Researcher: An arginine, long and positively charged, sits on a helix at the site of interest on our target, putative ferrous iron transport protein A from Alphaproteobacteria.

The target sequence, possibly a single domain, is: MRLTSLAPNQPAYVDSVDWAAMSELDGKRLRELGLCEGASIELLHRAGFTGRGAHACRVGRMIVGMRAAHADAIHVRTGPVGLAASGDGEEAA

The starting minibinder, 81 residues long, is: PELIVEVRIGSLSPAQRRAVRREFARVFGAAAVRLARLDDGSPVLRSRAEVDSPRDLQRLFALFDRTAEIGSPVMVWLPAN

The two are predicted to dock like this:
């Protein structure tokens, strides 16, 4: 799912980032701030009701504010209790 | 709590930099707005913000929206403490 669809205060992990959707400089900066596959990310606050405007996210140890267009390039996985396994996931029902 | 607010201006024209600096000055006061450089030499405007309420956050988000519309797409908020 996209970061822009994440509910505030819901912990997640970066699944992938569409780096082609942003400039090389912006991508490099976000990567230096810790935005990479597998990184912990949590939406702390966003402006507006539809996801328009700035998104404030905890990324690793920093808070990063970005435009919705950049947040939309970030795909995340929510991690309910027990997600961590790198295995196949749920076989049972 | 006090945050350090940075916005990248390296990709901006002189007119765009002036507009972004003006927006920062309206929010933080001209004396509080400083020019700084990142490790790669990229210029940023840097200021400190006191965020005590959701209204304070909305003001920062509005500033970010304005600067991004001018041309700067990334703003970083760092804890000052």
């Amino acid at each position: 799912m996209r970061l822009t669809s994440l509910a505030p205060n819901q912990p997640a992990y970066v699944d992938s980032v569409d780096w082609a959707a942003m400039s090389e400089l912006d991508g490099k900066r976000l990567r230096e701030l810790g935005l990479c596959e597998g990184a912990s990310i949590e939406l702390l606050h966003r402006a507006g009701f539809t996801g328009r405007g700035a998104h404030a996210c905890r990324v690793g140890r920093m808070i990063v504010g970005m435009r919705a267009a950049h947040a939309d390039a970030i795909h995340v996985r929510t991690g309910p209790v027990g997600l961590a396994a790198s295995g196949d996931g749920e076989e049972a029902a | 709590p006090e945050l350090i607010v940075e916005v990248r201006i390296g990709s901006l024209s002189p007119a765009q930099r002036r507009a972004v600096r003006r927006e920062f000055a309206r929010v933080f006061g001209a004396a509080a707005v400083r020019l700084a450089r990142l490790d790669d030499g990229s210029p940023v405007l840097r200021s400190r913000a006191e965020v005590d309420s959701p209204r304070d956050l909305q003001r920062l988000f509005a500033l970010f929206d304005r600067t991004a519309e001018i041309g700067s797409p990334v703003m970083v908020w760092l804890p000052a403490n």

Modeller: Whether each change helps or hurts binding is a computed prediction, as are the structures, and no measurement confirms either. Every mutant is compared with the reference, the best design so far. Initially that is the starting binder, which has no reliably predicted position on the target.

Researcher: What does Met75→Arg do, in the binder's fourth strand?

Modeller: It ranks lower. A hydrophobic side chain becomes charged, but neither design is placed reliably enough for contacts to explain the result.

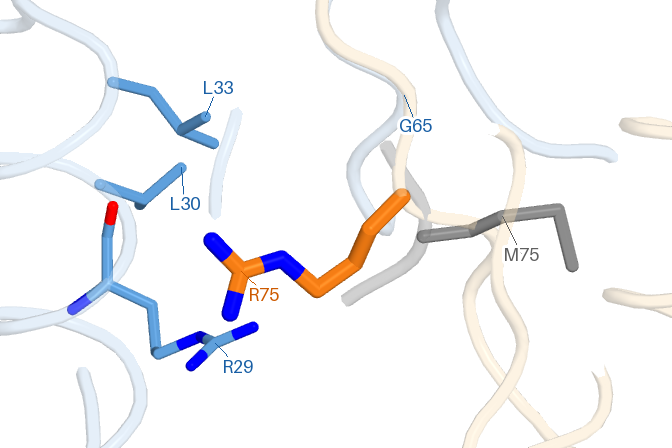
Met75→Arg, with the old side chain gray, the new one orange, and target Arg29, Leu30, Leu33 and Gly65 blue. These views use one predicted model apiece and draw its polar contacts as dashes; the text follows the consensus of the predictions, so the two can differ.

Researcher: And Phe64→Asp with Asp65→Ser, in the binder's second helix?

Modeller: Predicted binding is reduced. An aromatic ring disappears and a negative charge shifts by one position, but the binding arrangement remains uncertain, and neither change can be singled out.

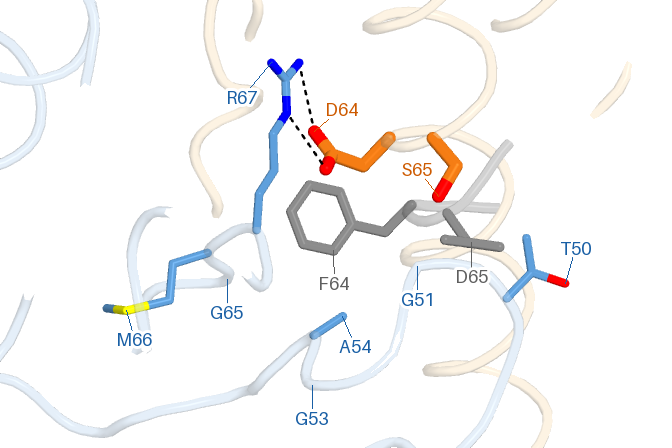
Phe64→Asp and Asp65→Ser, with target Gly53, Ala54, Gly65, Met66 and Arg67.

Researcher: What about Phe64→Asp alone?

Modeller: It is also inferior by the score. Binder position 64 may prefer a nonpolar side chain, though there are no dependable contacts to show why.

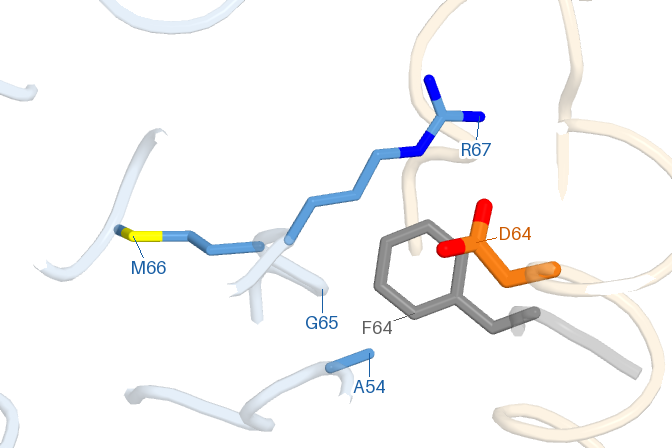
Phe64→Asp, with target Ala54, Gly65, Met66 and Arg67.

Researcher: How do Val74→Phe and Trp77→Ile fare together, in the fourth strand?

Modeller: This mutant ranks far higher and becomes the reference. A defined interface now appears: binder Phe74 rests against Asp26 and Arg29 of a target helix, while binder Ile77 packs against target Ile63 and forms a backbone-to-backbone hydrogen bond with it, as paired strands do. Either change, or both, could account for the gain.

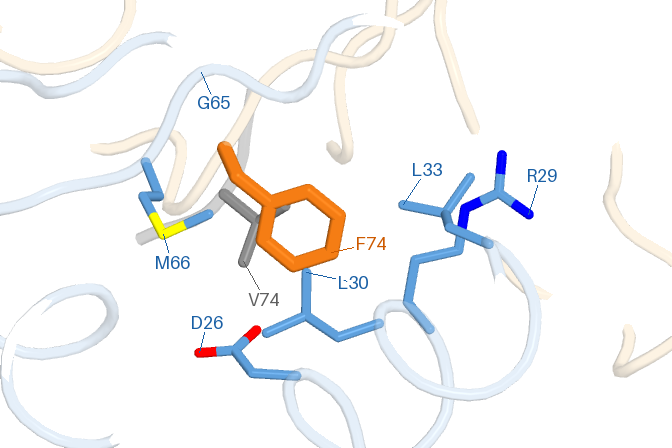
Val74→Phe, with target Asp26, Arg29, Leu30, Leu33 and Met66.

Researcher: What follows from Phe74→Pro?

Modeller: It is computed to be strongly unfavorable. The ring that met target Asp26 and Arg29 is gone, and the binder no longer has a reliable placement. Proline restricts the backbone and lacks an amide hydrogen, so it plausibly distorts the pairing strand.

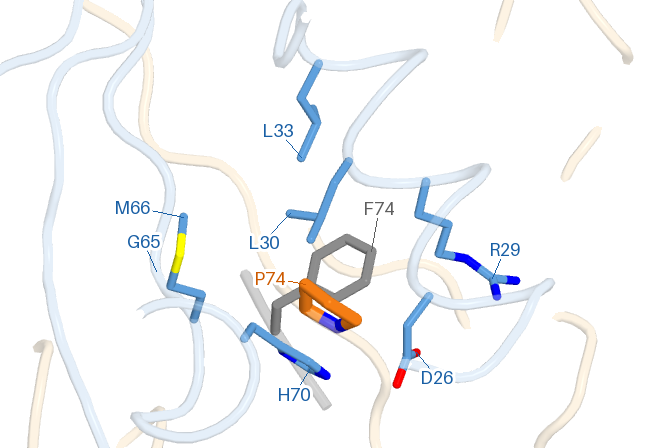
Phe74→Pro, with target Asp26, Arg29, Leu30, Met66 and His70.

Researcher: And Leu78→Arg, further along that strand?

Modeller: Predicted binding is improved, and the change is carried forward. Both side chains lie against target Met62, so the contacts don't explain the gain. Arginine's hydrocarbon stem may simply preserve the packing that leucine offers.

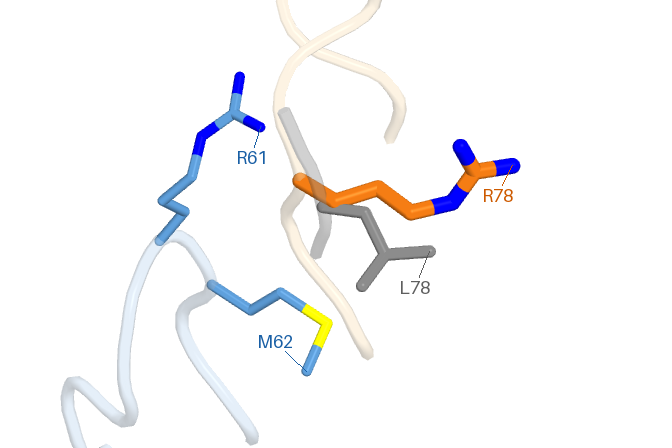
Leu78→Arg, with target Arg61 and Met62.

Researcher: What about Ala68→Trp in the second helix, together with Met75→Trp?

Modeller: The pair ranks lower. Binder Ala68 only grazes target Ala54 and Arg67, whereas tryptophan presses against both, plus Gly53 and Met66. Binder Trp75 keeps the backbone bond to target Gly65 and adds packing against target Ala56 and Ile63 through Gly65. However, binder Phe64 loses target Met66, suggesting that the added bulk disturbs the existing fit.

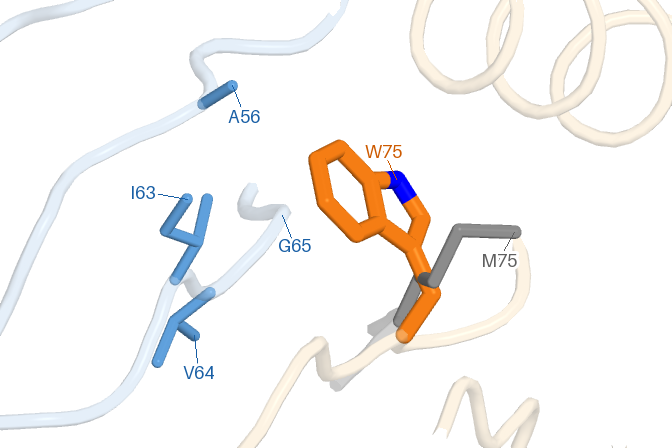
Met75→Trp, with target Ala56, Ile63, Val64 and Gly65.

Researcher: How does Phe74→Leu compare?

Modeller: Predicted binding is essentially unchanged, so phenylalanine stays. In the reference, its ring reaches target Asp26, Arg29, Leu30, Met66 and His70. Leucine retains Arg29, Leu30 and Met66, and that packing appears sufficient without an aromatic ring.

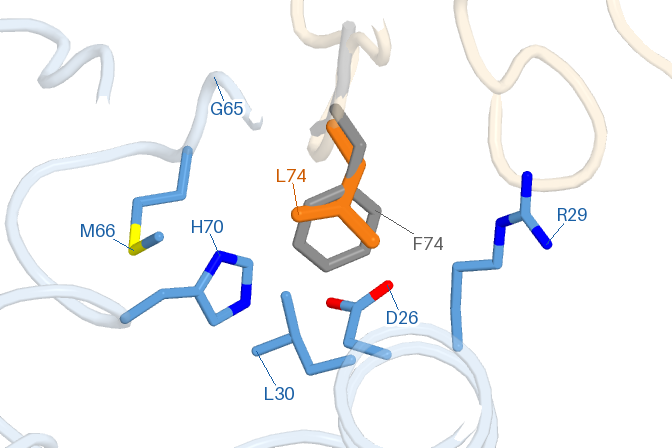
Phe74→Leu, with target Asp26, Arg29, Leu30, Met66 and His70.

Researcher: And Phe61→His in the second helix, with Ser72→Asn in a loop?

Modeller: Together they are expected to reduce affinity greatly. Binder Phe61 covers target Leu44, His45 and Ala56, while the more polar histidine only brushes His45. The backbone of binder Asn72 gains a hydrogen bond to target Arg67, but binder Phe64 and Asp65 lose target Met66 and Ala47, respectively. Lost nonpolar packing is a likely cause, though neither change is isolated.

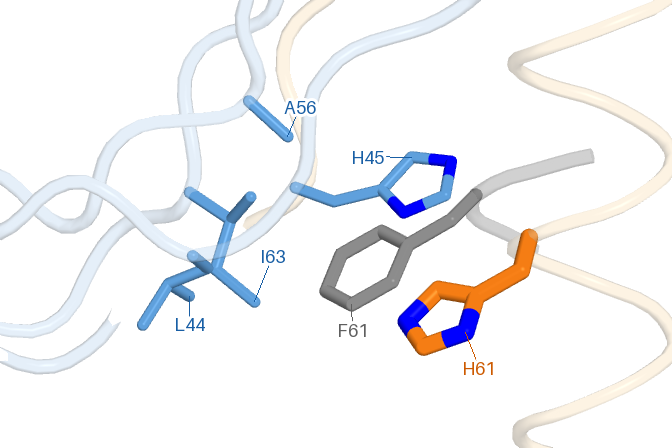
Phe61→His, with target Leu44, His45, Ala56 and Ile63.

Researcher: What does Met75→Phe do?

Modeller: It ranks about level, and methionine stays. The backbone bond to target Gly65 persists, and the ring adds packing against target Ala54, Ala56 and Gly65. Meanwhile, binder Phe64 loses target Ala54, Gly65 and Met66, so the two rings may compete for one surface.

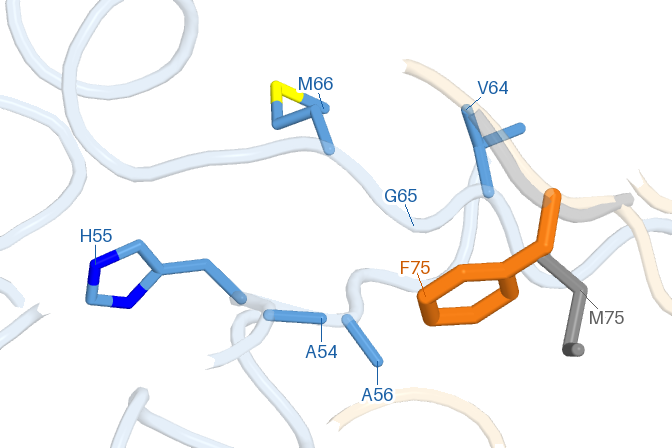
Met75→Phe, with target Ala54, Ala56, Gly65 and Met66.

Researcher: What about Arg8→Glu, in the binder's first strand?

Modeller: It is far superior by the score and joins the reference. Binder Arg8 puts a positive charge beside target Arg29, the helical arginine. Glutamate keeps the packing there and turns a likely repulsion into a salt bridge. Elsewhere, binder Leu38 now meets that arginine, binder Asp40 forms a salt bridge with target Lys28, and the backbone of binder Asn81 hydrogen-bonds to target Arg61.

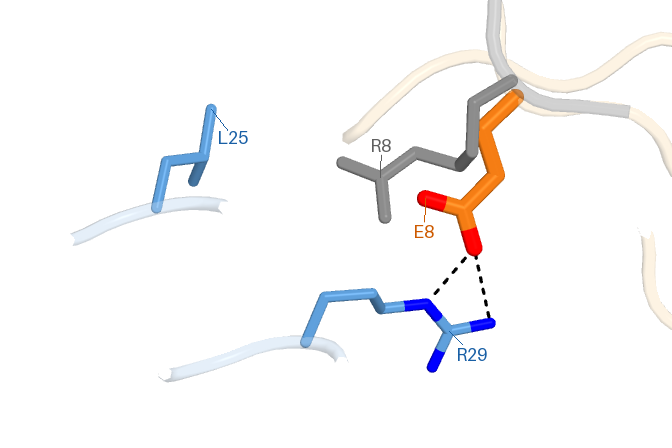
Arg8→Glu, with target Leu25 and Arg29.

Researcher: And Glu8→Lys?

Modeller: That is computed to be unfavorable. Like charges replace the salt bridge at target Arg29, and the links to target Lys28 and Arg61 disappear. This supports the inference that positive charge suits this spot poorly.

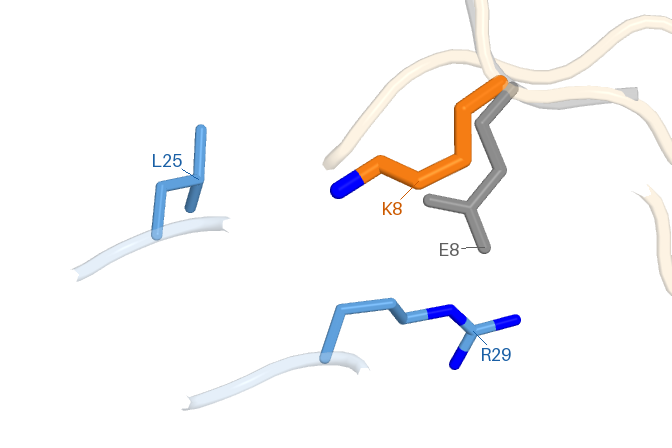
Glu8→Lys, with target Leu25 and Arg29.

Researcher: How does Glu8→Thr fare with Phe64→Ala?

Modeller: Predicted binding is about unchanged, so the reference stands. Threonine makes no consistent target contact, and alanine only skims target Ala54, where phenylalanine covers Ala54, Gly65 and Met66. Binder Asn81 also loses its bond. Possibly in compensation, binder Glu6 takes over the salt bridge to target Arg29, while binder Asp65 meets target Gly53 and hydrogen-bonds to the backbone of target Ala54.

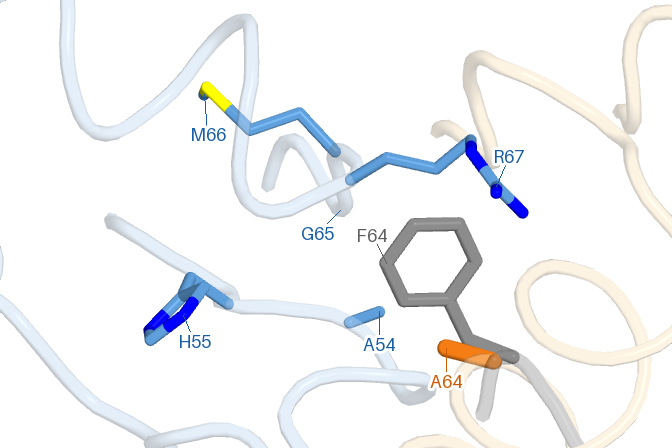
Phe64→Ala, with target Ala54, Gly65 and Met66.

Researcher: What about Leu38→Glu in the second strand, with Phe64→Leu?

Modeller: The pair is computed to be roughly neutral and is not kept. Binder Glu38 lies against target Arg29 as leucine does, without forming a salt bridge, and binder Asp40 loses its bridge to target Lys28. Binder Leu64 keeps target Ala54 and Gly65 and trades Met66 for Ala56, apparently a comparable nonpolar fit.

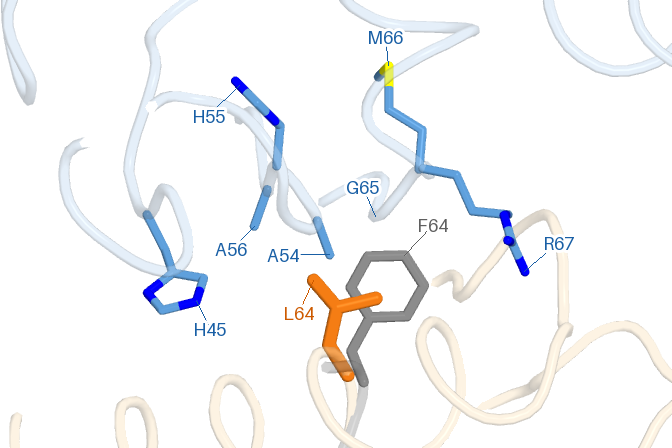
Phe64→Leu, with target Ala54, Ala56, Gly65 and Met66.

Researcher: And Phe74→Ile?

Modeller: It is about equal by the score, leaving phenylalanine in place. Isoleucine holds target Asp26, Arg29 and Leu30 but not Met66 or His70. Binder Phe61 gains target Ile63 and binder Asp65 gains target Gly53, while binder Phe64 loses target Ala54 and Met66, and binder Glu8 nears the like charge of target Asp26. These shifts may cancel out.

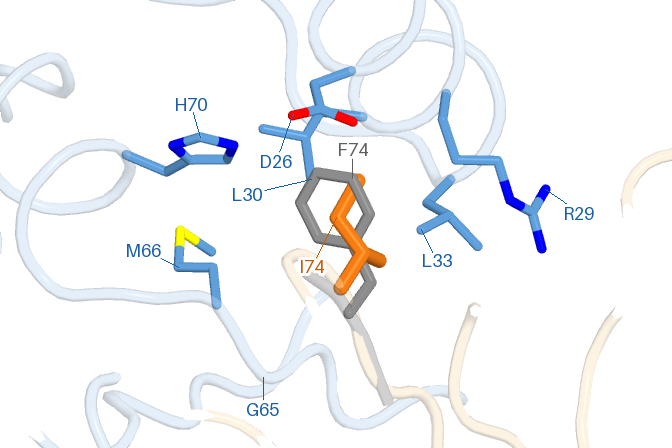
Phe74→Ile, with target Asp26, Arg29, Leu30, Met66 and His70.

Researcher: What does Glu8→Thr do alongside Phe64→Met?

Modeller: This mutant ranks about the same, and the reference holds. The salt bridge to target Arg29 and the bond to target Arg61 are lost. Methionine keeps target Gly65 and exchanges Ala54 and Met66 for Ala56. Binder Asp65 and Ala68 reach target Gly53, and Asp65 bonds to the backbone of target Ala54. Both threonine mutants suggest that avoiding positive charge at binder position 8 matters more than its salt bridge, though each carries a second change.

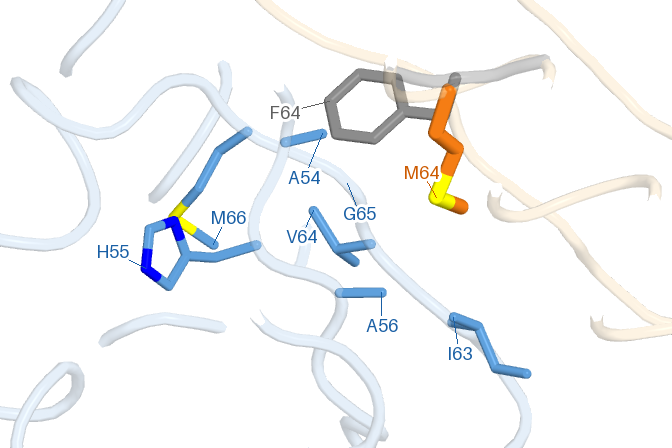
Phe64→Met, with target Ala54, Ala56, Gly65 and Met66.

Researcher: How does Ala68→Tyr compare?

Modeller: It is expected to reduce affinity. Tyrosine lies against target Gly53, Ala54 and Arg67, where alanine makes only glancing contact, and the backbone of binder Gly71 gains a bond to target Arg67. Yet binder Leu38, Val76 and Asn81 lose their links to target Arg29, Met62 and Arg61, respectively. As with tryptophan, a large ring here may shift the binder at the expense of other contacts.

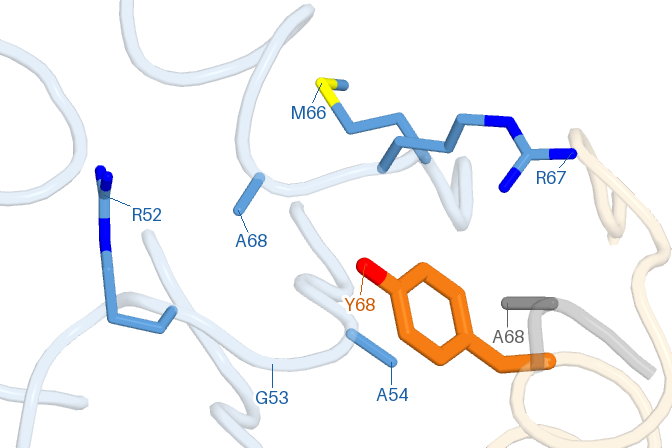
Ala68→Tyr, with target Gly53, Ala54, Met66 and Arg67.

Researcher: Which design is best overall?

Modeller: The one carrying Arg8→Glu, Val74→Phe, Trp77→Ile and Leu78→Arg. It ranks far higher than the start, and its interface is predicted with confidence.

Its sequence is: PELIVEVEIGSLSPAQRRAVRREFARVFGAAAVRLARLDDGSPVLRSRAEVDSPRDLQRLFALFDRTAEIGSPFMVIRPAN

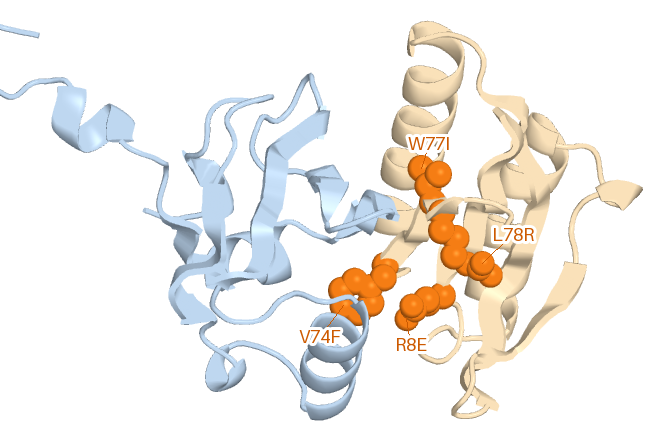
The whole final complex, with the target pale blue, the binder pale orange and side chains that differ from the start as orange spheres.

Researcher: What does this target want from a binder?

Modeller: The predictions favor a binder strand whose backbone pairs with target Gly65 and Ile63 through positions 75 and 77. Along it, position 74 suits a sizeable hydrophobic side chain against the target helix, with phenylalanine, leucine and isoleucine ranking alike. Binder Val76, Ile77 and Pro79 add packing, and arginine is preferred to leucine at 78.

On the binder's second helix, they favor Phe61 over target Leu44, His45 and Ala56, with binder Asp65 hydrogen-bonding to that histidine. Position 64 appears to accept nonpolar side chains of varied size, while 68 is best left small. Facing target Arg29 and Lys28, binder Glu8 and Asp40 supply complementary charge, although neutral threonine at 8 also seems tolerated.

The predictions argue against positive charge at binder positions 8 and 75, aspartate at 64, proline at 74, large rings at 68 and probably histidine at 61.